Antibody Fv variants against a GlxA family transcriptional regulator

The target is a GlxA family transcriptional regulator with an amidase domain, from Acidobacteriaceae; the sequence used may be a single domain of it. The site spans helices and loops, where exposed aromatic, aliphatic and proline side chains lie alongside basic residues.

Target sequence: MRTLERAFIEEFGKSMFQCQVDARLAFAQTLLRWMPPPKISVVASMLGYDEPRDFHHFFEKHTGETPSAWGRKEREKAKLDIRLAAGSDELF

Starting Fv: VH: QVQLVQSGAEVKKPGASVKVSCKASGYTFTDYPINWVRQATGQGLEWMGWINPEFGYAGYAQKFQGRVTMTRNTSISTAYMELSSLRSEDTAVYYCARALSPIFPLVMLYWGQGTTVTVSS VL: QSVLTQPPSVSAAPGQKVTISCSGSSSNIGSYDVSWYQQLPGTAPKLLIYDNNERPSGIPDRFSGSKSGTSATLGITGLQTGDEADYYCGTPEKGDEVTEVFGGGTKLTVL

The two are predicted to dock like this:
Amino acid sequence: MRTLERAFIEEFGKSMFQCQVDARLAFAQTLLRWMPPPKISVVASMLGYDEPRDFHHFFEKHTGETPSAWGRKEREKAKLDIRLAAGSDELF
Amino acid sequence: QVQLVQSGAEVKKPGASVKVSCKASGYTFTDYPINWVRQATGQGLEWMGWINPEFGYAGYAQKFQGRVTMTRNTSISTAYMELSSLRSEDTAVYYCARALSPIFPLVMLYWGQGTTVTVSS
Amino acid sequence: QSVLTQPPSVSAAPGQKVTISCSGSSSNIGSYDVSWYQQLPGTAPKLLIYDNNERPSGIPDRFSGSKSGTSATLGITGLQTGDEADYYCGTPEKGDEVTEVFGGGTKLTVL
């Protein structure tokens, strides 16, 4: 058990717990960029949070913003980027 | 060039299941959601659900909840739609369609050729 | 009955303009962006318009889209016989799941 944990840290440069944090954050951020995004309660549930407020706390801790505010800003930026690219055929 | 190639036509009896495949090529499979849409002869389009291939998360239309399962095999760039407890009204052409972009998961840009499923007694 | 309402058919002469309406509610068109699809006989649908009024590459500018309130409109100018097809609007539907709904379709006849 301890040998497996040490091998993991030596190979990946971070704990198994931190890898799970990074993966959960990346998954949440992917969903929040969607147009439209899932409800925040659904995102929390898919990540295994019993209470949406615990997901809100997790997300704010690691990004500095609420899930709603972060997602709204990201979607606005992404819409602008796509519209600029569409004028140049970059999208297709 | 982006291409979606679906499995061949199926004839099924009521109560059976059907599993339609959709093999993707010409792009990074895990970057784009896949939608499933069906159309009965002479009828309109009916959205069934979609899957995010990277995470395996799927969402379904309420009408199909409990009867439909959408999965994928990322090693062969293939999405699947399985519909169980088939009825005659499930007779239709079934399409897979790739999302326009990662952030427009429900906007369908590239379409498969369609798979005819006939349910008859 | 489809969630989004479209006229069953429209017609116009070659070279003319036609509009196709799509009527929804606050839970769909009123909250989310609209896409339009063309389906030529015997073929898979083809994306014409996304994000209410954006054209993907390869779609000529005689196809246009707009949205106001809970309704959306597809405009087609300079009608050609090759535009004879079924046209569908689509948009997300508010709910617990992320879902899409389509209109019932409009058959365009070019006479």
């Amino acid at each position: 058990m301890r040998t497996l944990e040490r091998a993991f840290i030596e190979e990946f440069g971070k704990s198994m717990f931190q890898c799970q944090v990074d993966a959960r954050l990346a998954f949440a951020q992917t969903l929040l960029r969607w147009m439209p995004p899932p409800k925040i309660s659904v995102v929390a549930s898919m990540l295994g949070y019993d209470e949406p407020r615990d997901f809100h706390h997790f997300f704010e801790k690691h990004t500095g913003e609420t899930p709603s505010a972060w997602g709204r800003k990201e979607r606005e930026k992404a819409k602008l980027d796509i519209r600029l690219a569409a004028g140049s055929d970059e999208l297709f | 060039q982006v291409q979606l190639v679906q499995s061949g036509a199926e004839v099924k009896k009521p109560g059976a299941s059907v599993k339609v495949s959709c093999k993707a090529s010409g792009y990074t499979f895990t970057d784009y959601p896949i939608n499933w849409v069906r159309q009965a002869t002479g009828q309109g389009l009916e959205w069934m659900g979609w899957i995010n291939p990277e995470f395996g998360y799927a969402g379904y239309a309420q009408k199909f909840q409990g009867r439909v399962t959408m999965t994928r095999n990322t090693s062969i760039s293939t999405a699947y739609m399985e519909l169980s407890s088939l009825r005659s009204e499930d007779t239709a052409v079934y399409y897979c369609a790739r999302a326009l972009s990662p952030i427009f998961p429900l906007v369908m840009l590239y379409w498969g050729q369609g798979t005819t499923v006939t349910v008859s007694s | 009955q489809s969630v989004l309402t479209q006229p069953p058919s429209v017609s116009a002469a070659p070279g003319q303009k036609v509009t196709i309406s799509c009527s929804g509610s606050s839970s769909n068109i009123g909250s989310y962006d609209v896409s339009w699809y063309q389906q030529l006989p015997g073929t898979a649908p083809k994306l014409l318009i996304y994000d209410n009024n954006e054209r993907p590459s390869g779609i000529p500018d005689r196809f246009s889209g707009s949205k106001s309130g809970t309704s959306a409109t597809l405009g087609i100018t300079g009608l050609q016989t090759g535009d004879e097809a079924d046209y569908y609007c689509g948009t997300p539907e508010k709910g617990d799941e992320v879902t899409e709904v389509f209109g019932g379709g409009t058959k365009l006849t070019v006479l």

Binder residues are labelled HC (heavy chain) or LC (light chain), and residues without a chain label belong to the target. Numbering is sequential along each chain and follows no antibody scheme. All structures and effects on binding are computed rather than measured, and may be mistaken.

In the starting model, CDR-H2 meets target F27, T30, W34 and M46, while CDR-H3 reaches from W34 and M35 to I82 and F92. The LC covers P36 and P38 and forms salt bridges with K39, K79 and R83. Each mutant is made from and compared with the reference, the best design up to that point.

(1) HC P102Y together with LC V98W is predicted to be deleterious. In the reference, HC P102 grazes target W34 and LC V98 rests against P36 and P38. The mutant cannot be placed reliably, so its contacts are unknown. Either large ring might crowd this target loop, and losing proline might loosen CDR-H3, but the effects cannot be separated. The starting design remains the reference.

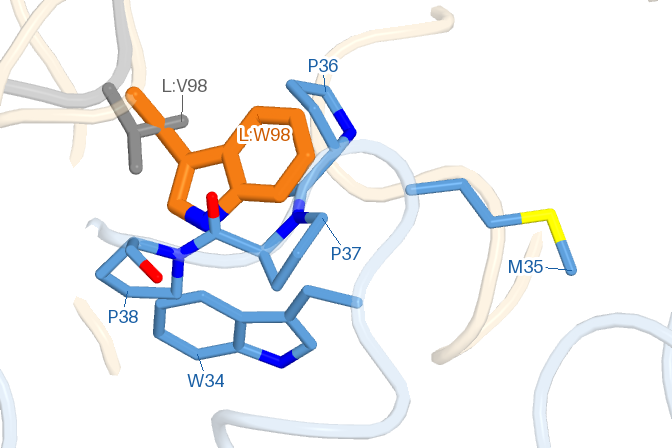
LC V98W, overlaid on the earlier design's pose near target W34 to P38, with the old side chain in gray, the new one in orange and target residues in blue. The close-ups each come from a single predicted structure, whose polar contacts are dashed; the text counts only contacts that most of the models share.

(2) The combination of HC F104Y and LC D33P is predicted to be neutral. Beforehand, HC F104 lies against target M35 and I82, and LC D33 pairs with K79. Proline cannot form that salt bridge, but the mutant's pose is too uncertain to show whether anything compensates. Neither replacement is kept.

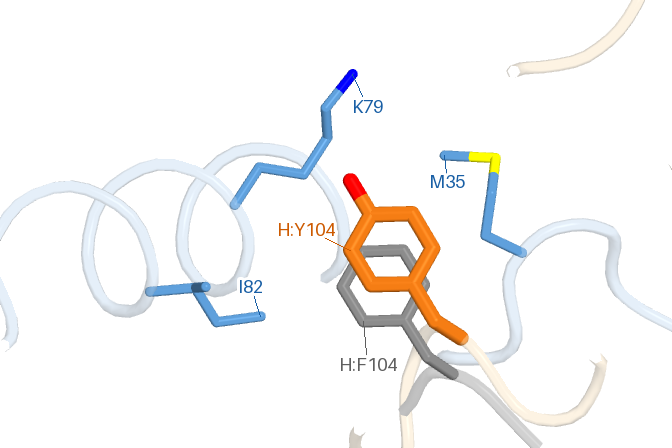
HC F104Y beside target M35, K79 and I82.

(3) LC V98T scores below the reference and is dropped. Threonine has nearly the shape of valine, but puts a hydroxyl in place of a methyl group on the side chain facing target P36 and P38. These rings plausibly prefer a nonpolar neighbour, although no dependable pose is available to support that inference.

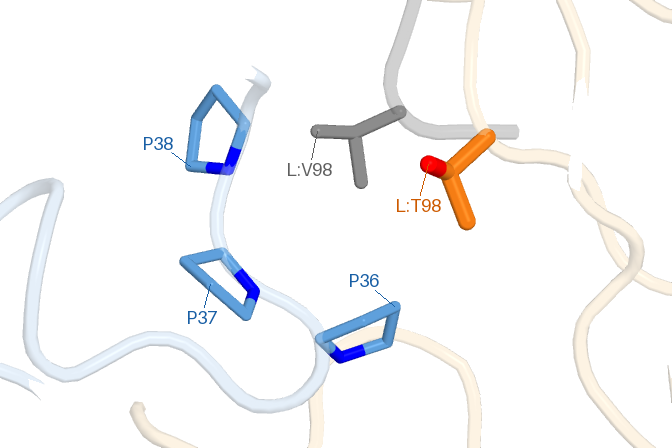
LC V98T next to target P36, P37 and P38.

(4) The mutant carrying HC S101A and HC F104Y is a better predicted binder. HC A101, like the serine, only brushes target I82, and HC Y104 keeps the contacts of phenylalanine with M35 and I82. The contacts therefore do not explain the gain, and neither replacement can be credited alone. Both pass into the new reference.

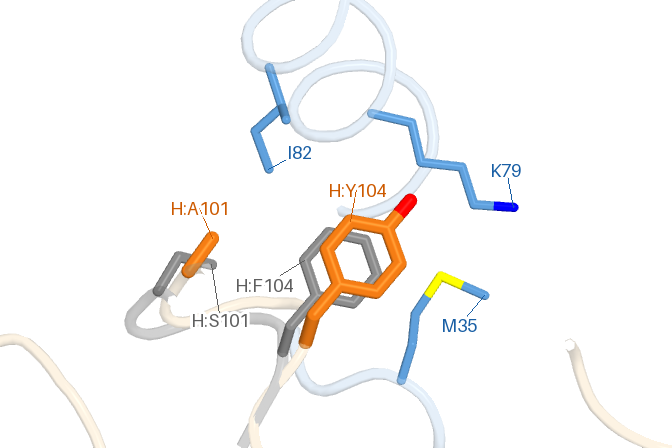
HC S101A and HC F104Y with target M35, K79 and I82.

(5) For LC D96Y, the predicted effect is negative. The aspartate in CDR-L3 forms a salt bridge with target K39, whereas tyrosine leans on V42. In this background, the new nonpolar contact apparently does not repay the loss of the charge pair, and LC D96 stays.

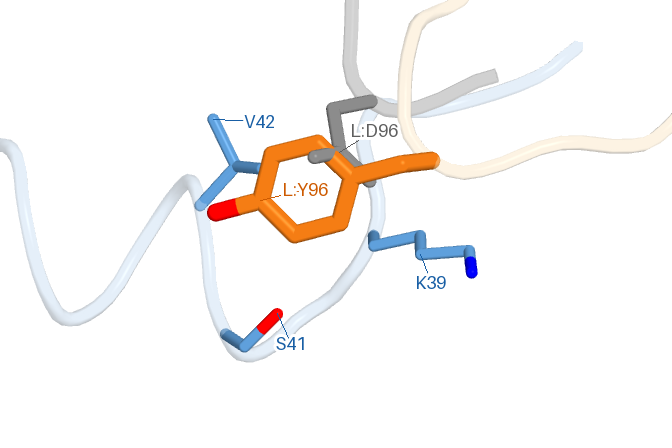
LC D96Y near target K39, S41 and V42.

(6) HC A101L is predicted to be advantageous. Where alanine hardly reaches target I82, leucine sits against both I82 and L91. Elsewhere, LC S57 gains contact with F92 and HC I103 loses contact with A78. The longer aliphatic side chain probably helps by covering hydrophobic surface between the target's helix and its C-terminal loop. This mutant becomes the reference.

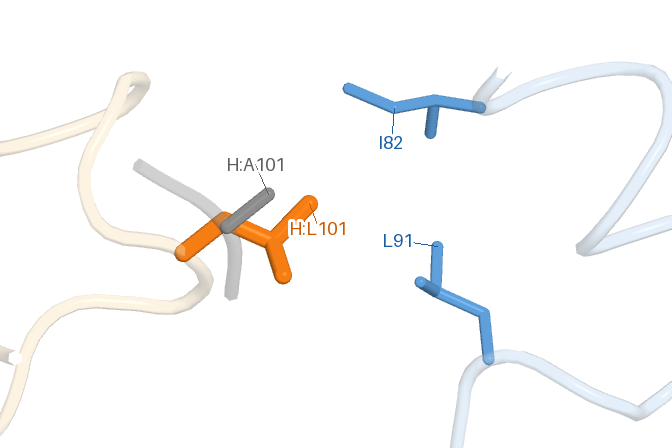
HC A101L with target I82 and L91.

(7) HC N52I scores above the reference. Both side chains touch target W34 from CDR-H2, but isoleucine offers the indole ring a wholly nonpolar surface, which may suit it better than an amide. HC Y57 also shifts from W34 to F27, while LC E54 loses its packing against R83 and LC V98 its contact with P36, so the gain may not be purely local. The replacement is carried forward.

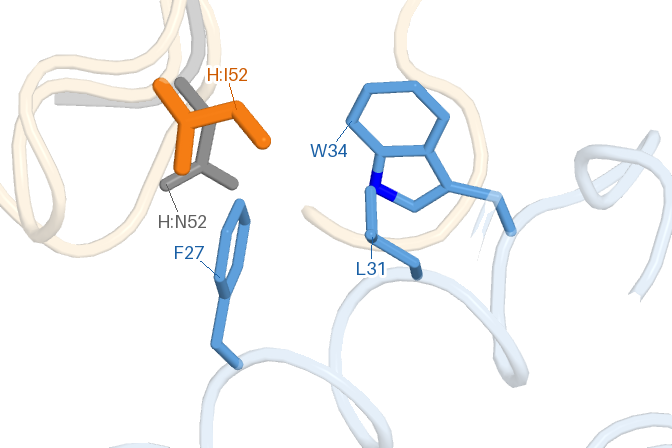
HC N52I near target F27, L31 and W34, with the old binder superimposed on the new pose.

(8) HC Y57F is predicted to be tolerated, with no clear gain. The ring meets target F27 and M46 with or without its hydroxyl, which suggests that the hydroxyl contributes little. HC I52 picks up a contact with L31, and HC L101 gives up L91. The reference is unchanged.

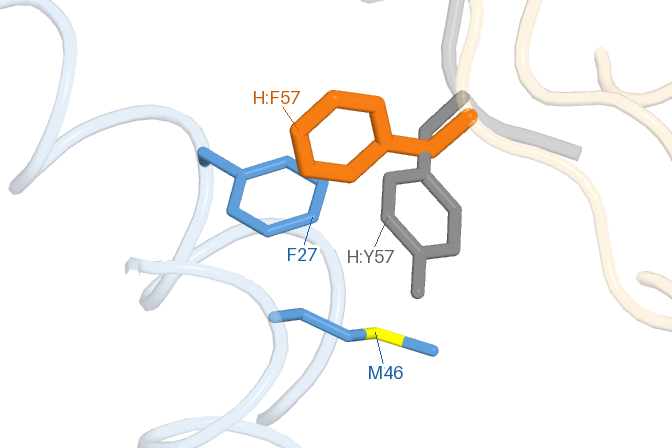
HC Y57F beside target F27 and M46.

(9) Combining HC L101A with LC D96Y has a neutral predicted effect. Alanine loses target L91 and only grazes I82, while tyrosine again trades the K39 salt bridge for contact with V42. The bridge from LC D33 to K79 also disappears, but HC I103 gains A78 and K79, and LC E54 returns to R83. Mutants 5 and 6 would suggest a penalty for each replacement; the rearranged contacts or the presence of HC I52 may offset it, but the cause is unclear. Neither is adopted.

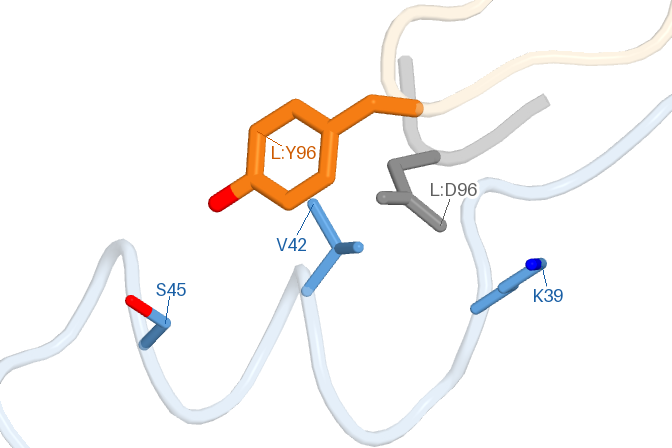
LC D96Y with target K39, V42 and S45.

(10) HC W50S with LC D96F gives a poorer predicted binder. HC W50 lies against target W34, whereas the small serine makes no lasting contact. LC F96 touches V42 in place of the salt bridge to K39, and HC Y104 loses I82. Removing either the tryptophan pairing or the charge pair could be costly, and their shares are not resolved. Both original residues are retained.

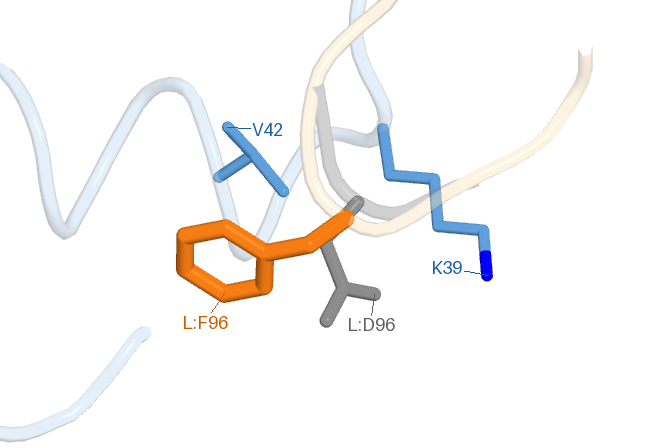
LC D96F near target K39 and V42.

(11) HC L100I scores about level with the reference and is not kept. Leucine and isoleucine both rest on target F92, so this contact appears indifferent to where the side chain branches.

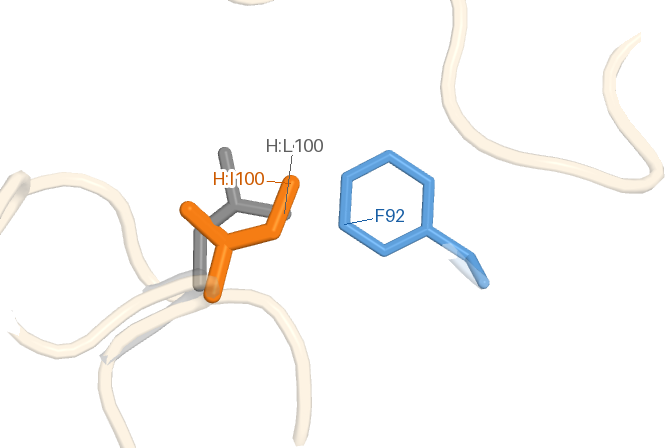
HC L100I beside target F92.

(12) Together, HC Y57F and LC S57G are predicted to be neutral. HC F57 keeps target F27 but here loses M46, and glycine reduces the contact of LC S57 with F92 to a light touch. The result agrees with mutant 8 that the tyrosine hydroxyl seems dispensable, and suggests that the serine adds little. The reference stands.

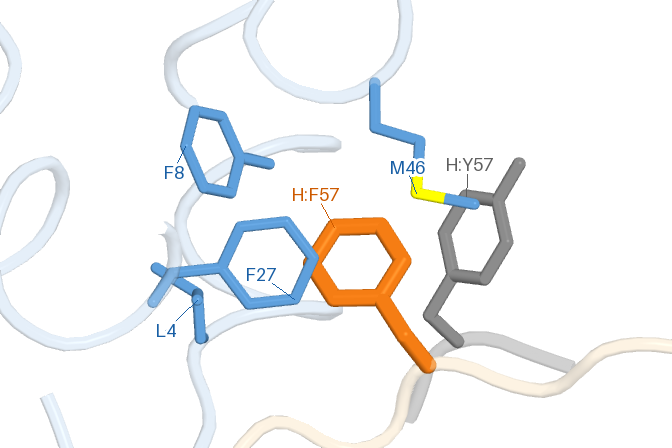
HC Y57F among target L4, F8, F27 and M46.

(13) HC F55G combined with LC D33S is predicted to be strongly damaging. In the reference, HC F55 covers A26, F27 and T30 on a target helix, and LC D33 pairs with K79. Neither new residue holds a steady contact; in addition, HC Y57 loses F27 and LC V98 loses a contact with W34. Because mutants 2 and 9 forgo the same salt bridge without a net penalty, the missing ring is the likelier main cause, though this pair does not isolate it. The mutant is discarded.

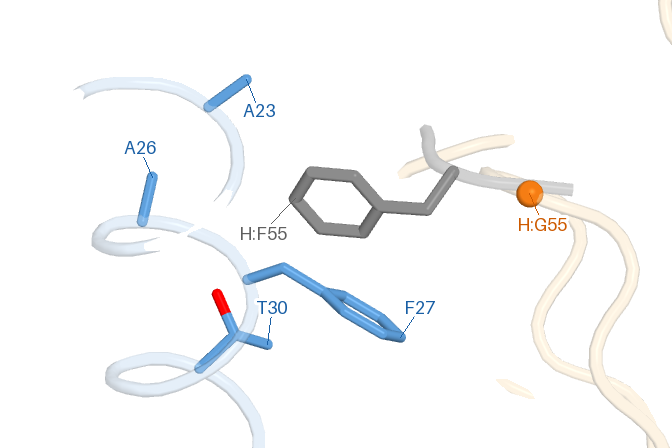
HC F55G with target A23, A26, F27 and T30.

(14) HC L100Q leaves predicted binding essentially unchanged. Glutamine does not maintain the contact that leucine makes with target F92. Taken with mutant 11, this suggests that the contact is peripheral and that the position accepts polar as well as aliphatic side chains. The reference keeps leucine.

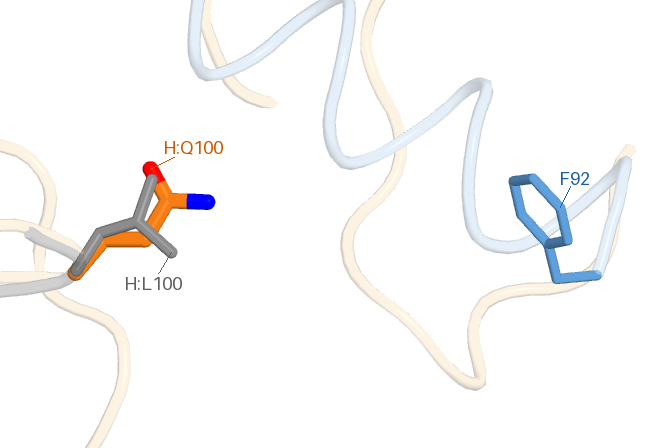
HC L100Q next to target F92.

(15) HC L109D is predicted to be tolerated, without benefit, and is not carried forward. The leucine only skims target F92, and aspartate has no persistent target contact; HC L101 also loses L91. The position probably lies too near the edge of the interface for the added charge to matter much.

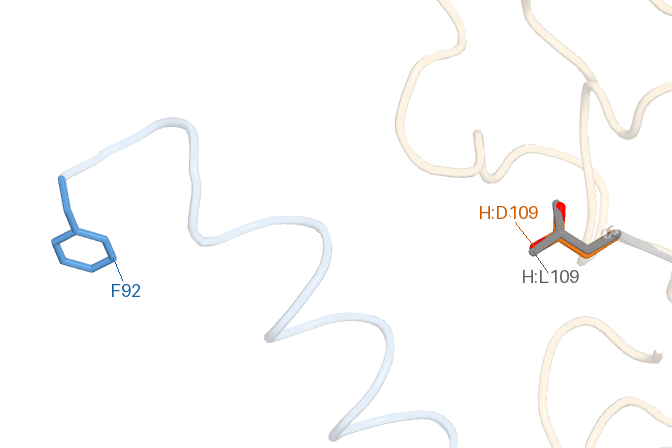
HC L109D and target F92.

(16) HC F55L scores below the reference. Leucine retains target F27 but not A26 or T30, and HC Y57 again loses F27. Hydrophobicity alone thus seems insufficient: the broad, flat ring probably spans the helix surface better and may help position the nearby tyrosine. HC F55 is retained.

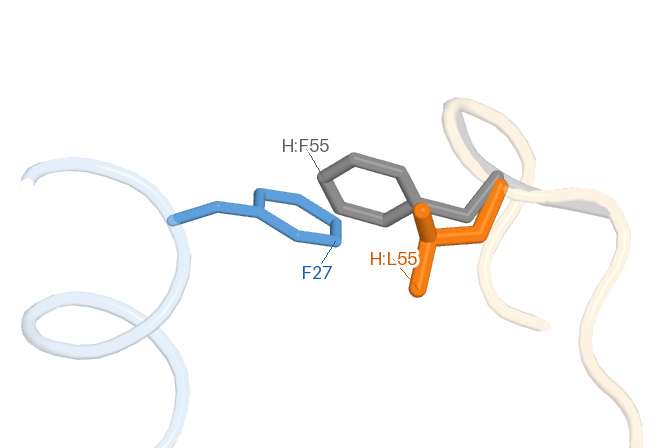
HC F55L near target F27, with the old binder superimposed on the new pose.

The best design overall is mutant 7, which differs from the start by HC N52I, HC S101L and HC F104Y. It is a far better predicted binder than the starting Fv, and its interface is modelled with moderate confidence.

Final Fv: VH: QVQLVQSGAEVKKPGASVKVSCKASGYTFTDYPINWVRQATGQGLEWMGWIIPEFGYAGYAQKFQGRVTMTRNTSISTAYMELSSLRSEDTAVYYCARALLPIYPLVMLYWGQGTTVTVSS VL: QSVLTQPPSVSAAPGQKVTISCSGSSSNIGSYDVSWYQQLPGTAPKLLIYDNNERPSGIPDRFSGSKSGTSATLGITGLQTGDEADYYCGTPEKGDEVTEVFGGGTKLTVL

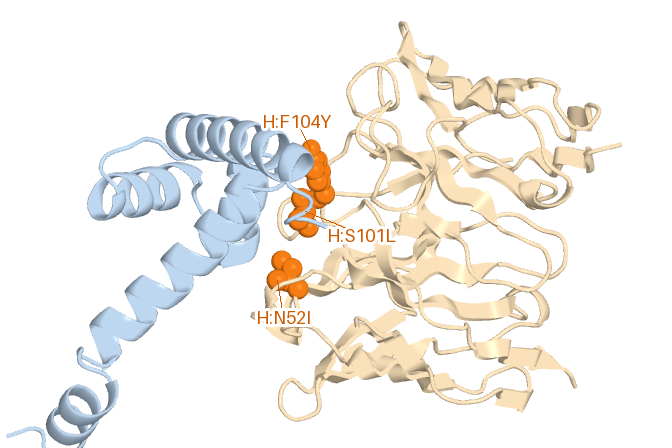
The whole final complex, with the target in pale blue, the binder in pale orange and side chains that differ from the start as orange spheres.

For this target, the predictions favor a hydrophobic HC surface flanked by acidic LC residues. In CDR-H2, they favor an aromatic ring at HC 55 over target A26, F27 and T30, and a nonpolar residue such as isoleucine at HC 52, which joins HC W50 and HC P105 around W34. Either tyrosine or phenylalanine serves at HC 57. In CDR-H3, leucine at HC 101 is preferred for reaching I82 and L91, although alanine is tolerated in one combination. HC I103 and HC Y104 cover M35 and I82, and HC I103, which is never varied, forms a backbone hydrogen bond with M35.

On the LC, the favored design has valine at position 98 beside the target's proline-rich loop, aspartate at 96 opposite K39, and aspartates at 33 and 51 opposite K79, though the LC D33 bridge appears expendable. The positions around F92 (HC 100, HC 109 and LC 57) seem permissive. The predictions argue against shrinking HC F55 or making LC V98 polar. Less firmly, since the evidence is mixed or comes from paired replacements, they also disfavor an aromatic residue at LC 96, removal of HC W50, and bulky rings placed together at HC 102 and LC 98.